The target is the DNA mismatch endonuclease Vsr from Acidisoma cellulosilyticum.

Target sequence: MAAIRTGNTKPELAVRRALHARGFRYRLHVKALPGTPDLVMPGRRVAVFVHGCFWHGCLKCDRGIRRPKENAEFWAKKLTQNQARDSRNVVDLQALGWRVVTFWECDTRSKEKLESAIDGLQTFVRV

Starting binder, a 63-residue minibinder: QAKWIDSRSLRIFPEELADGRVLYTLEFIDENNLSRVVTVEAPAGATEVEVDGYRFRLDRLLQ

Here is the predicted structure of the unmutated complex.
């Protein structure tokens, strides 16, 4: 986990470009916030994470379900720890008054999926 | 008008509190296909909860 980069990933860059194209303004990698969200929209009090589907256990695609058979107990424990940390970061952000959105790697696999995910965000931030 | 969340796209993190209630942290996919997290306290043994306009079945408590 420590050897894997957590910022500026391909899925993150895809989400950022699509948001920018729609006129959203954001700041990147604000370390002062719990979990260091991949981007934030301060004027809207919205924080955004972009998660790799394998490493964070996506609820939407098969990559979140499949696990290596070798050292299965280790990987299951690691995934549970990651998921618990992810959830705690979101709860902490909400306690600070932030609304939190998570995009997944699979959301960026096609133009259609990415546009649909950004549509969802746009609806979410309006309220 | 609370929306039912599909249990197949739900992850539940229960934490027992000192008074016997349970704090549920619920990760789910909303109607806009976004991953969301909400929290709610409920009595031990609760089979469903409602929070933030969403309803969740805690069906694993029925096994």
């Amino acid at each position: 986990m420590a050897a894997i980069r957590t910022g500026n990933t391909k899925p993150e860059l895809a989400v950022r470009r699509a948001l920018h194209a729609r006129g959203f303004r954001y700041r990147l990698h604000v370390k002062a916030l719990p979990g260091t969200p991949d981007l934030v929209m301060p004027g809207r009090r919205v924080a955004v994470f972009v998660h790799g589907c394998f490493w964070h256990g996506c609820l939407k695609c098969d990559r979140g379900i499949r696990r290596p058979k070798e050292n299965a107990e280790f990987w299951a424990k690691k995934l549970t720890q990651n998921q618990a940390r992810d959830s705690r970061n979101v709860v902490d952000l909400q306690a600070l008054g932030w609304r939190v959105v998570t995009f997944w790697e699979c959301d960026t696999r096609s133009k259609e999926k990415l546009e649909s995910a950004i549509d969802g965000l746009q609806t979410f931030v309006r309220v | 008008q609370a929306k039912w969340i599909d249990s197949r796209s739900l992850r539940i993190f229960p934490e027992e509190l000192a008074d016997g209630r349970v704090l549920y942290t619920l990760e789910f996919i909303d109607e806009n296909n976004l991953s969301r997290v909400v929290t709610v306290e409920a009595p031990a043994g609760a089979t469903e909860v409602e929070v933030d306009g969403y309803r969740f079945r805690l069906d694993r408590l029925l096994q």

All structures and effects described here are a model's predictions, and none has been verified by experiment.

The first step was R11E, on the binder's first strand. R11 hydrogen-bonded to the backbone of the target's G57 and lay against L59 and Q83. Following R11E, the complex showed severely impaired binding in the model, so the starting design remained the incumbent, the best design so far. The variant could not be placed reliably on the target. Arginine donates hydrogen bonds to backbone carbonyls, whereas glutamate would point a negative charge at them, and this stretch of the target may tolerate that poorly.

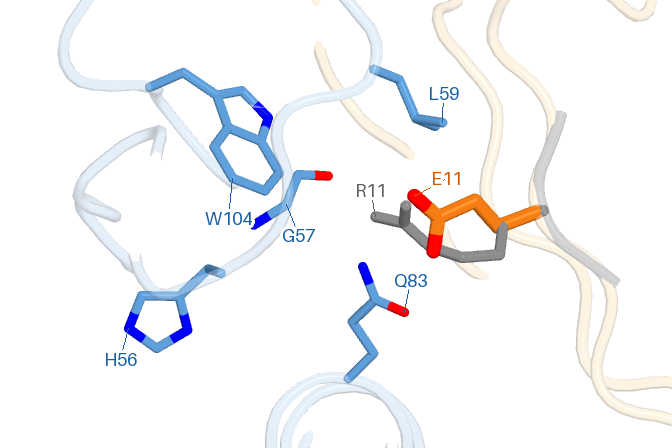
R11E overlaid on the earlier design's pose near the target's G57, L59 and Q83, with the old side chain in gray, the new one in orange and target residues in blue. Dashes in these pictures mark polar contacts in a single prediction; a bond that most other predictions lack is treated as absent in the text.

Next came R36V on the binder's third strand, where the arginine rested against F124 in a target helix. In silico, the variant's affinity declined steeply relative to the incumbent, and the swap was dropped. No trustworthy bound structure emerged. Valine is more hydrophobic than arginine but much shorter, so it probably could not reach across the aromatic ring as the long arginine chain had.

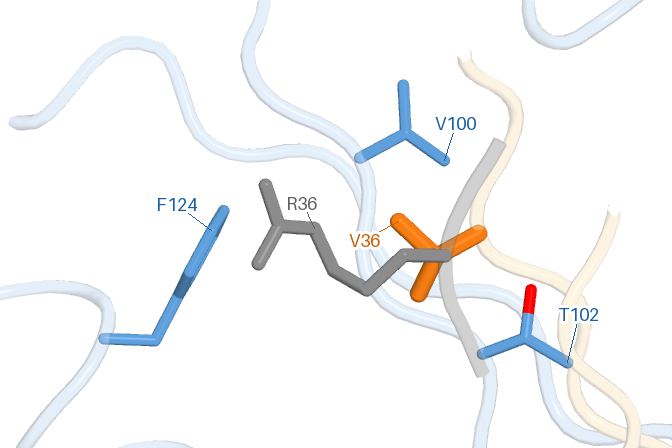
R36V overlaid on the earlier design's pose, with the target's V100, T102 and F124.

E15K reversed a charge on the binder's first strand, at a position with no lasting contact with the target. The variant was predicted to bind more tightly and became the incumbent. K15 found no regular partner either. Elsewhere, the binder's F13 picked up the target's A84, while the binder's S35 stopped nestling against W104. These small shifts do not explain the gain.

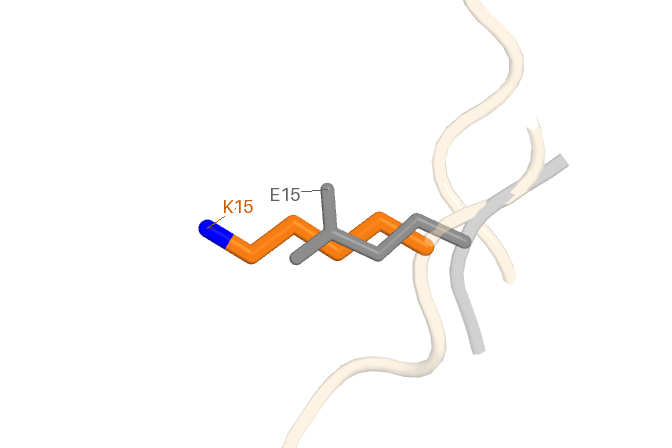
E15K, with no target residue near enough to be drawn.

The next step combined R11W/N33D. The binder's R11 had its hydrogen bond to G57 and its contacts with L59 and Q83, while N33, on the third strand, had a backbone hydrogen bond with the target's K60. The variant showed greatly reduced predicted binding and was discarded. The model settled on no convincing arrangement of the complex. A rigid tryptophan might have crowded the target's loop, or aspartate might have been a poor fit at 33, but the two effects could not be separated.

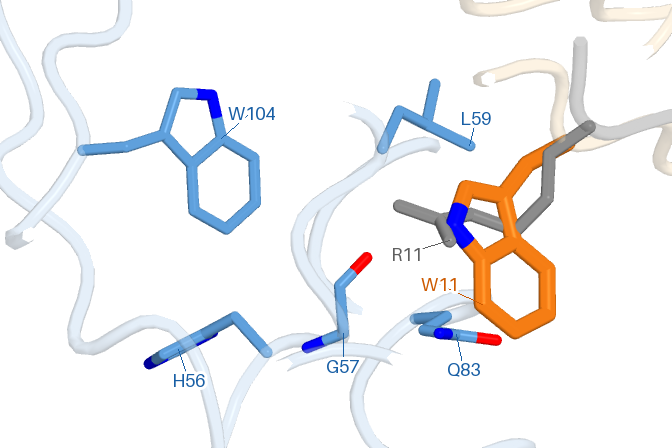
R11W, from R11W/N33D, overlaid on the earlier design's pose near the target's H56, G57, L59 and Q83.

T25V/T39V replaced two threonines facing the same target helix. T25, on the binder's second strand, only grazed S87 and V91, and T39, on the third, leaned on V91. Owing to T25V/T39V, the modelled complex strengthened greatly, and both swaps joined E15K in the incumbent.

V25 now sat against S87, while V39 touched V90, V91 and Q94 and made a backbone hydrogen bond with Q94. The binder's N33 added hydrogen bonds to K60 and S116, although R11 slipped away from L59 and Q83, and F13 from A84. Valine is nearly threonine's shape, with a methyl in place of the hydroxyl, which plausibly suited a helix face bearing valines of its own. This step alone could not say which swap mattered more.

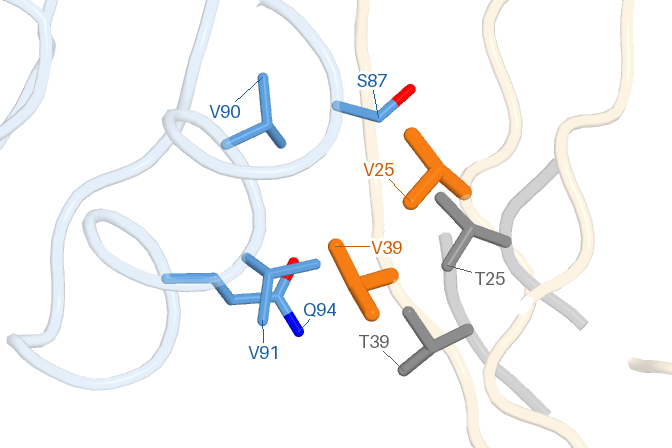
T25V/T39V beside the target's S87, V90, V91 and Q94.

V37S fell on the binder's third strand. In the incumbent, V37 touched the target's V90 and V100 and shared a backbone-to-backbone hydrogen bond with V100. Following V37S, the complex showed improved predicted binding, and the serine was carried forward. S37 kept all those interactions, while the binder's R11 regained L59 and V25 reached V90. The smaller side chain may have let the surfaces settle closer together, and the bond pairing the two strands needed no help from valine.

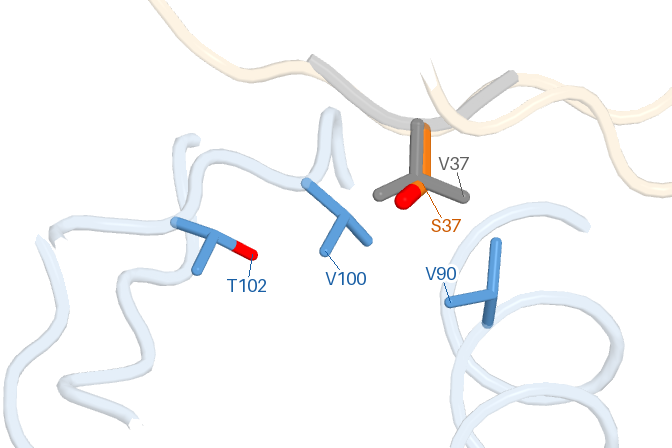
V37S with the target's V90, V100 and T102.

S35T added a methyl group further back along that strand. S35 paired backbones with the target's T102, lay against that residue and hydrogen-bonded to W104. In silico, the variant's affinity was on par with the incumbent, which kept its serine. T35 preserved these interactions and also pressed against W104. Both residues offer a backbone and a hydroxyl, which were probably what counted here.

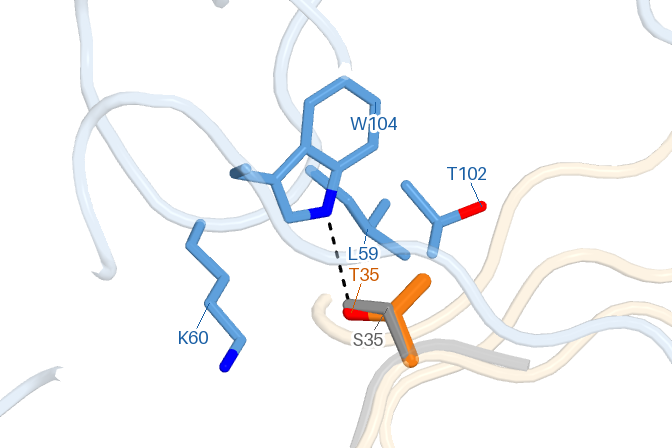
S35T with the target's L59, K60, T102 and W104.

K3P changed a loop residue near the binder's N-terminus that had no consistent contact with the target. The variant was predicted to bind just like the incumbent and was not kept. P3 also stayed clear of the target. Proline restricts the backbone, but any stiffening here seemed not to reach the interface.

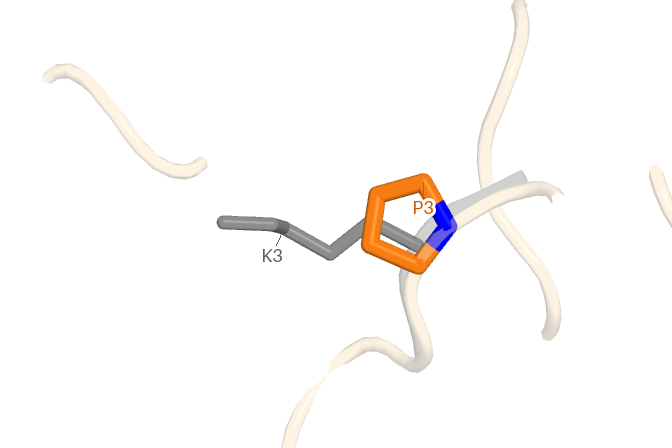
K3P, with no target residue in drawing range.

K15E then undid the earlier swap on the first strand, where the lysine still had no regular target partner. The variant showed unchanged predicted binding, and K15 stayed. The restored glutamate did not engage the target either. The earlier benefit of lysine may have depended on the design it entered, so it is weak evidence that this target prefers a positive charge there.

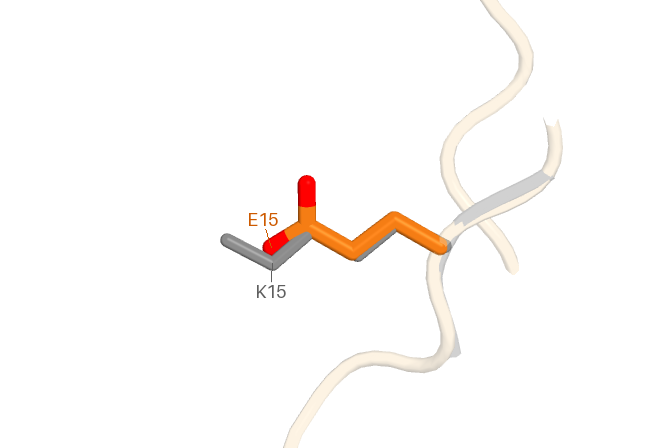
K15E, with no target residue close enough to show.

D6E lengthened an acidic side chain in a binder loop that formed no stable contact at that position. With D6E, the modelled complex held together as before, and the incumbent stood. E6 kept the same charge and still reached no partner, so the target presumably met much the same surface.

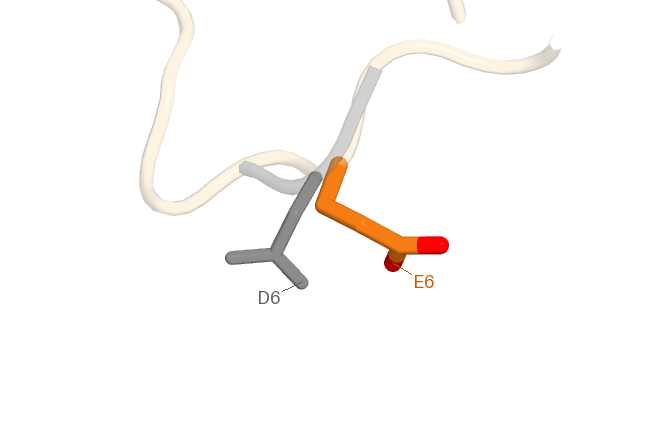
D6E, with no target residue near enough to appear.

S9K put a long, positive side chain on a binder loop, where serine just brushed the target's L59. Following S9K, the complex showed unchanged predicted binding, and the swap was set aside. K9 was equally marginal against L59. Leucine offers nothing to a charge, and the added length likely went into solvent.

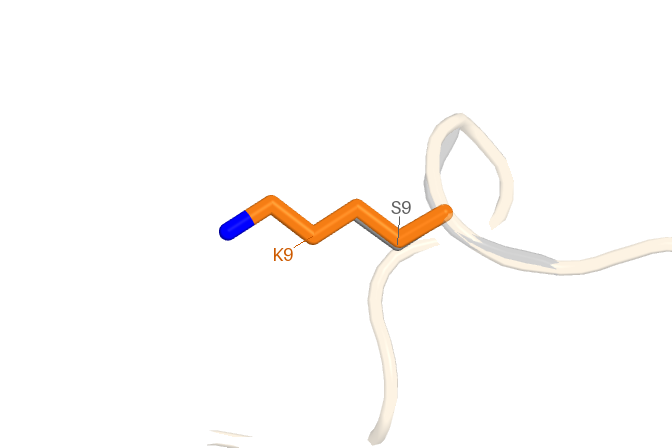
S9K, with no target residue drawn.

F13I/S35T combined swaps on the first and third strands. The binder's F13 lay against Q83 and S87 on the target helix, and S35 was bonded to T102 and W104. In silico, the variant's affinity matched the incumbent's, so neither swap was adopted. I13 covered the same helix residues, T35 again added contact with W104, and R11 recovered Q83. Since S35T alone had been neutral, position 13 appeared to be served as well by an aliphatic side chain as by a ring.

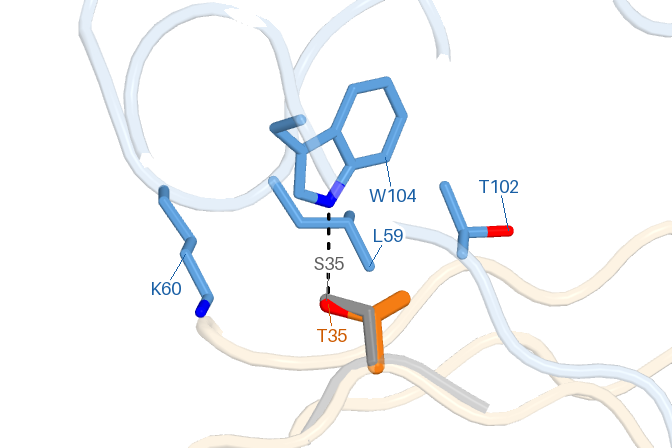
S35T, from F13I/S35T, with the target's L59, K60, T102 and W104.

S35T/R60P again changed the serine bonded to T102 and W104, this time along with the binder's R60, a loop residue near the C-terminus with no persistent target contact. The variant was predicted to bind about as tightly as the incumbent and went no further. T35 behaved as before, and P60 remained off the interface, which probably explains why the proline was tolerated.

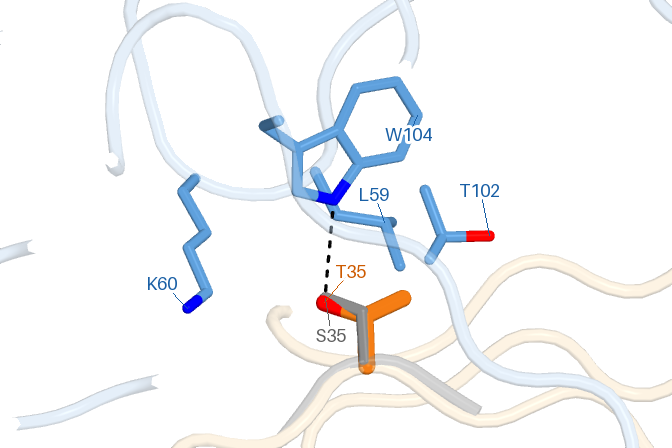
S35T, from S35T/R60P, beside the target's T102, W104, L59 and K60.

I29E placed an acid on the binder's second strand, where isoleucine lay across L59 and K60 of the target's loop. The variant showed unchanged binding in the model, and I29 stayed. E29 formed a salt bridge with K60, and the binder's R11 gained a hydrogen bond to the backbone of H56. However, the isoleucine's nonpolar contacts disappeared, as did the hydrogen bonds between the binder's N33 and K60. The salt bridge seems to have paid only for what it displaced.

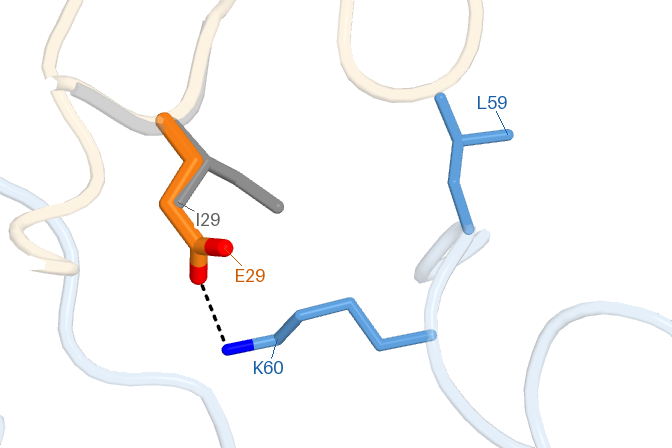
I29E with the target's L59 and K60.

R11N shortened the first-strand arginine, which in the incumbent hydrogen-bonded to the G57 backbone and touched L59. With R11N, the predicted complex stayed about as strong, and R11 was retained. N11 still touched L59 but lost the bond to G57. Neither that bond nor the positive charge was therefore essential in this design. The collapse with R11E may have owed more to adding an acid than to removing arginine, although that swap was made in an earlier design.

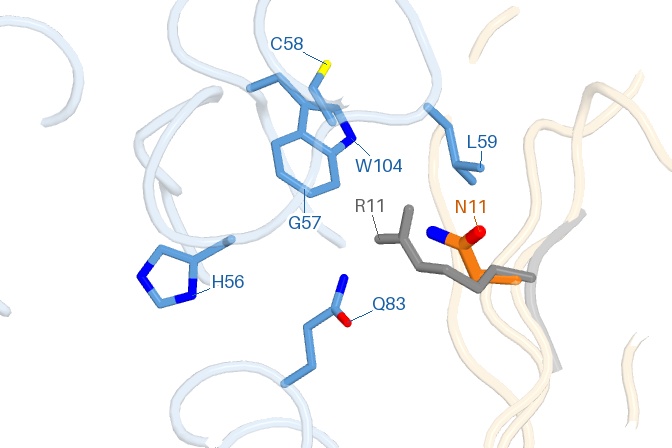
R11N with the target's H56, G57, C58, L59 and Q83.

L34D/S37G altered two residues on the third strand. The binder's L34 sat among the target's V101, G120, L121 and F124, while S37 touched V90 and V100 and paired backbones with V100. Following L34D/S37G, predicted binding was drastically impaired, and the pair was rejected. The model gave no dependable bound structure. Burying a charge in leucine's hydrophobic pocket would be costly, and glycine's flexibility could loosen the strand pairing. Either or both may have been responsible.

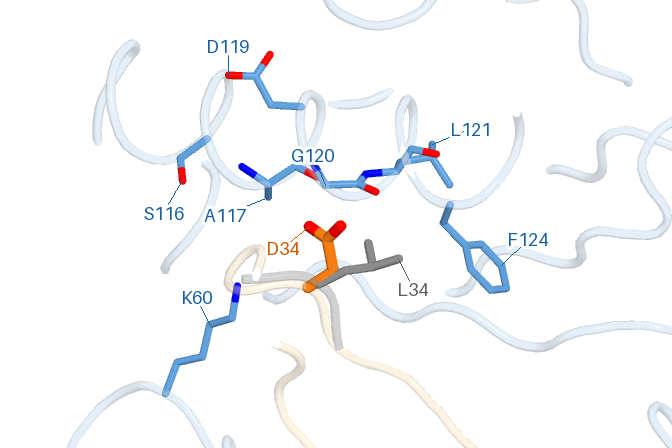
L34D, from L34D/S37G, overlaid on the earlier design's pose near the target's G120, L121 and F124.

V39T restored the original threonine on the third strand. V39 touched the target's V90, V91 and Q94 and had a backbone hydrogen bond with Q94. In silico, the variant's affinity was level with the incumbent, which kept V39. T39 lost V90 but still met V91 and Q94 and hydrogen-bonded to Q94. Either branched side chain evidently fitted. This hints that T25V supplied much of the earlier double swap's gain, though V37S had since changed the surroundings.

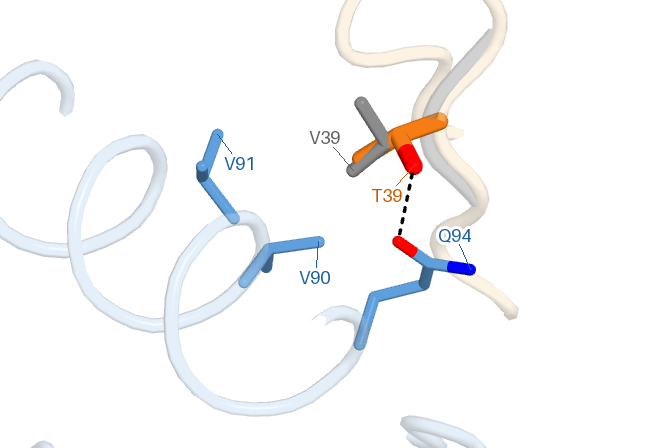
V39T with the target's V90, V91 and Q94.

N32S trimmed a residue in the loop leading into the binder's third strand, where asparagine only skimmed the target's S116, G120 and T123. The variant was predicted to bind just like the incumbent and was passed over. S32 made the same glancing contacts, suggesting that little depended on this side chain.

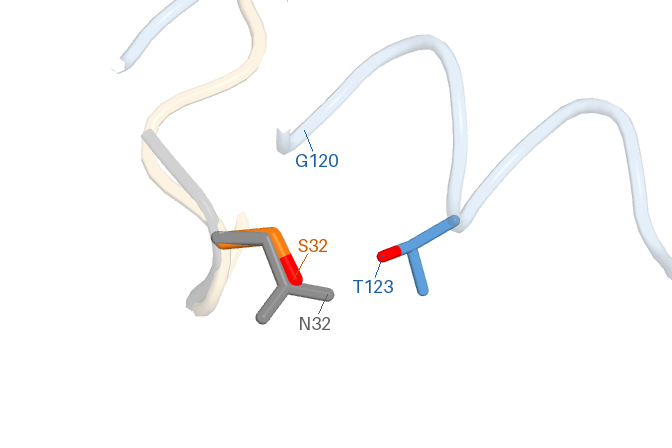
N32S near the target's G120 and T123.

N32D gave that same asparagine, at the fringe of S116, G120 and T123, a negative charge with little change in shape. The variant showed unchanged predicted binding, leaving the incumbent in place. D32 hardly engaged the helix either. At this edge of the interface, the acid could probably stay in water.

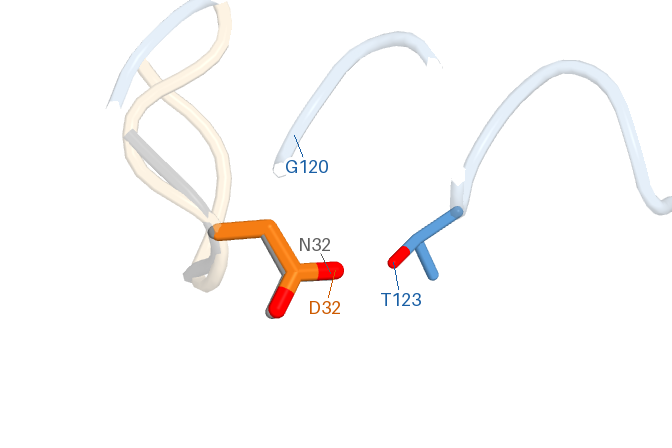
N32D near the target's G120 and T123.

The best design overall carried E15K/T25V/V37S/T39V. It was predicted to bind far better than the starting design, and the model was confident in its interface.

Final binder: QAKWIDSRSLRIFPKELADGRVLYVLEFIDENNLSRSVVVEAPAGATEVEVDGYRFRLDRLLQ

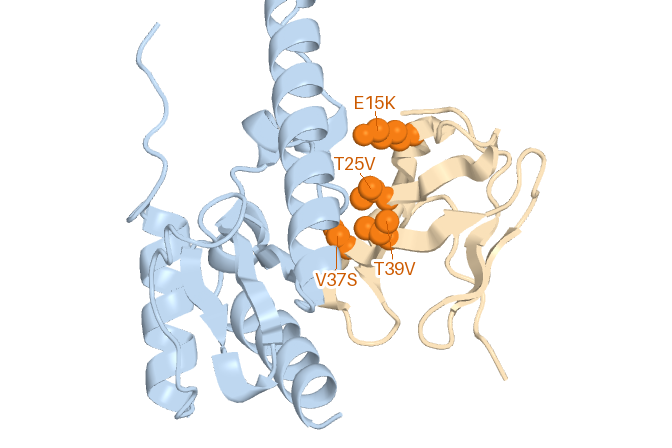
The whole final complex, with the target in pale blue, the binder in pale orange and the side chains that differ from the start as orange spheres.

Against this target, the predictions favor a binder strand that pairs with the target's strand, with the backbones of binder positions 35 and 37 bonded to T102 and V100. Position 35 takes serine or threonine, whose hydroxyl can reach W104, and serine is preferred to valine at 37. Beside them, the favored designs keep a leucine at 34 in the pocket of V101, G120, L121 and F124, a long arginine at 36 against F124, and an asparagine at 33 bonded to K60 and S116.

Along the target helix from Q83 to Q94, the predictions favor valine at binder position 25, valine or threonine at 39, and a hydrophobic side chain such as phenylalanine or isoleucine at 13. Facing the target's G57 to K60 loop, arginine or asparagine serves at 11, and either isoleucine or a salt-bridging glutamate at 29. Binder positions 3, 6, 9, 15, 32 and 60 make little or no contact and accepted the swaps tried.

The predictions argue against glutamate at 11 and against shortening 36 to valine. They also disfavor R11W/N33D and L34D/S37G as pairs, without showing which member of each did the damage.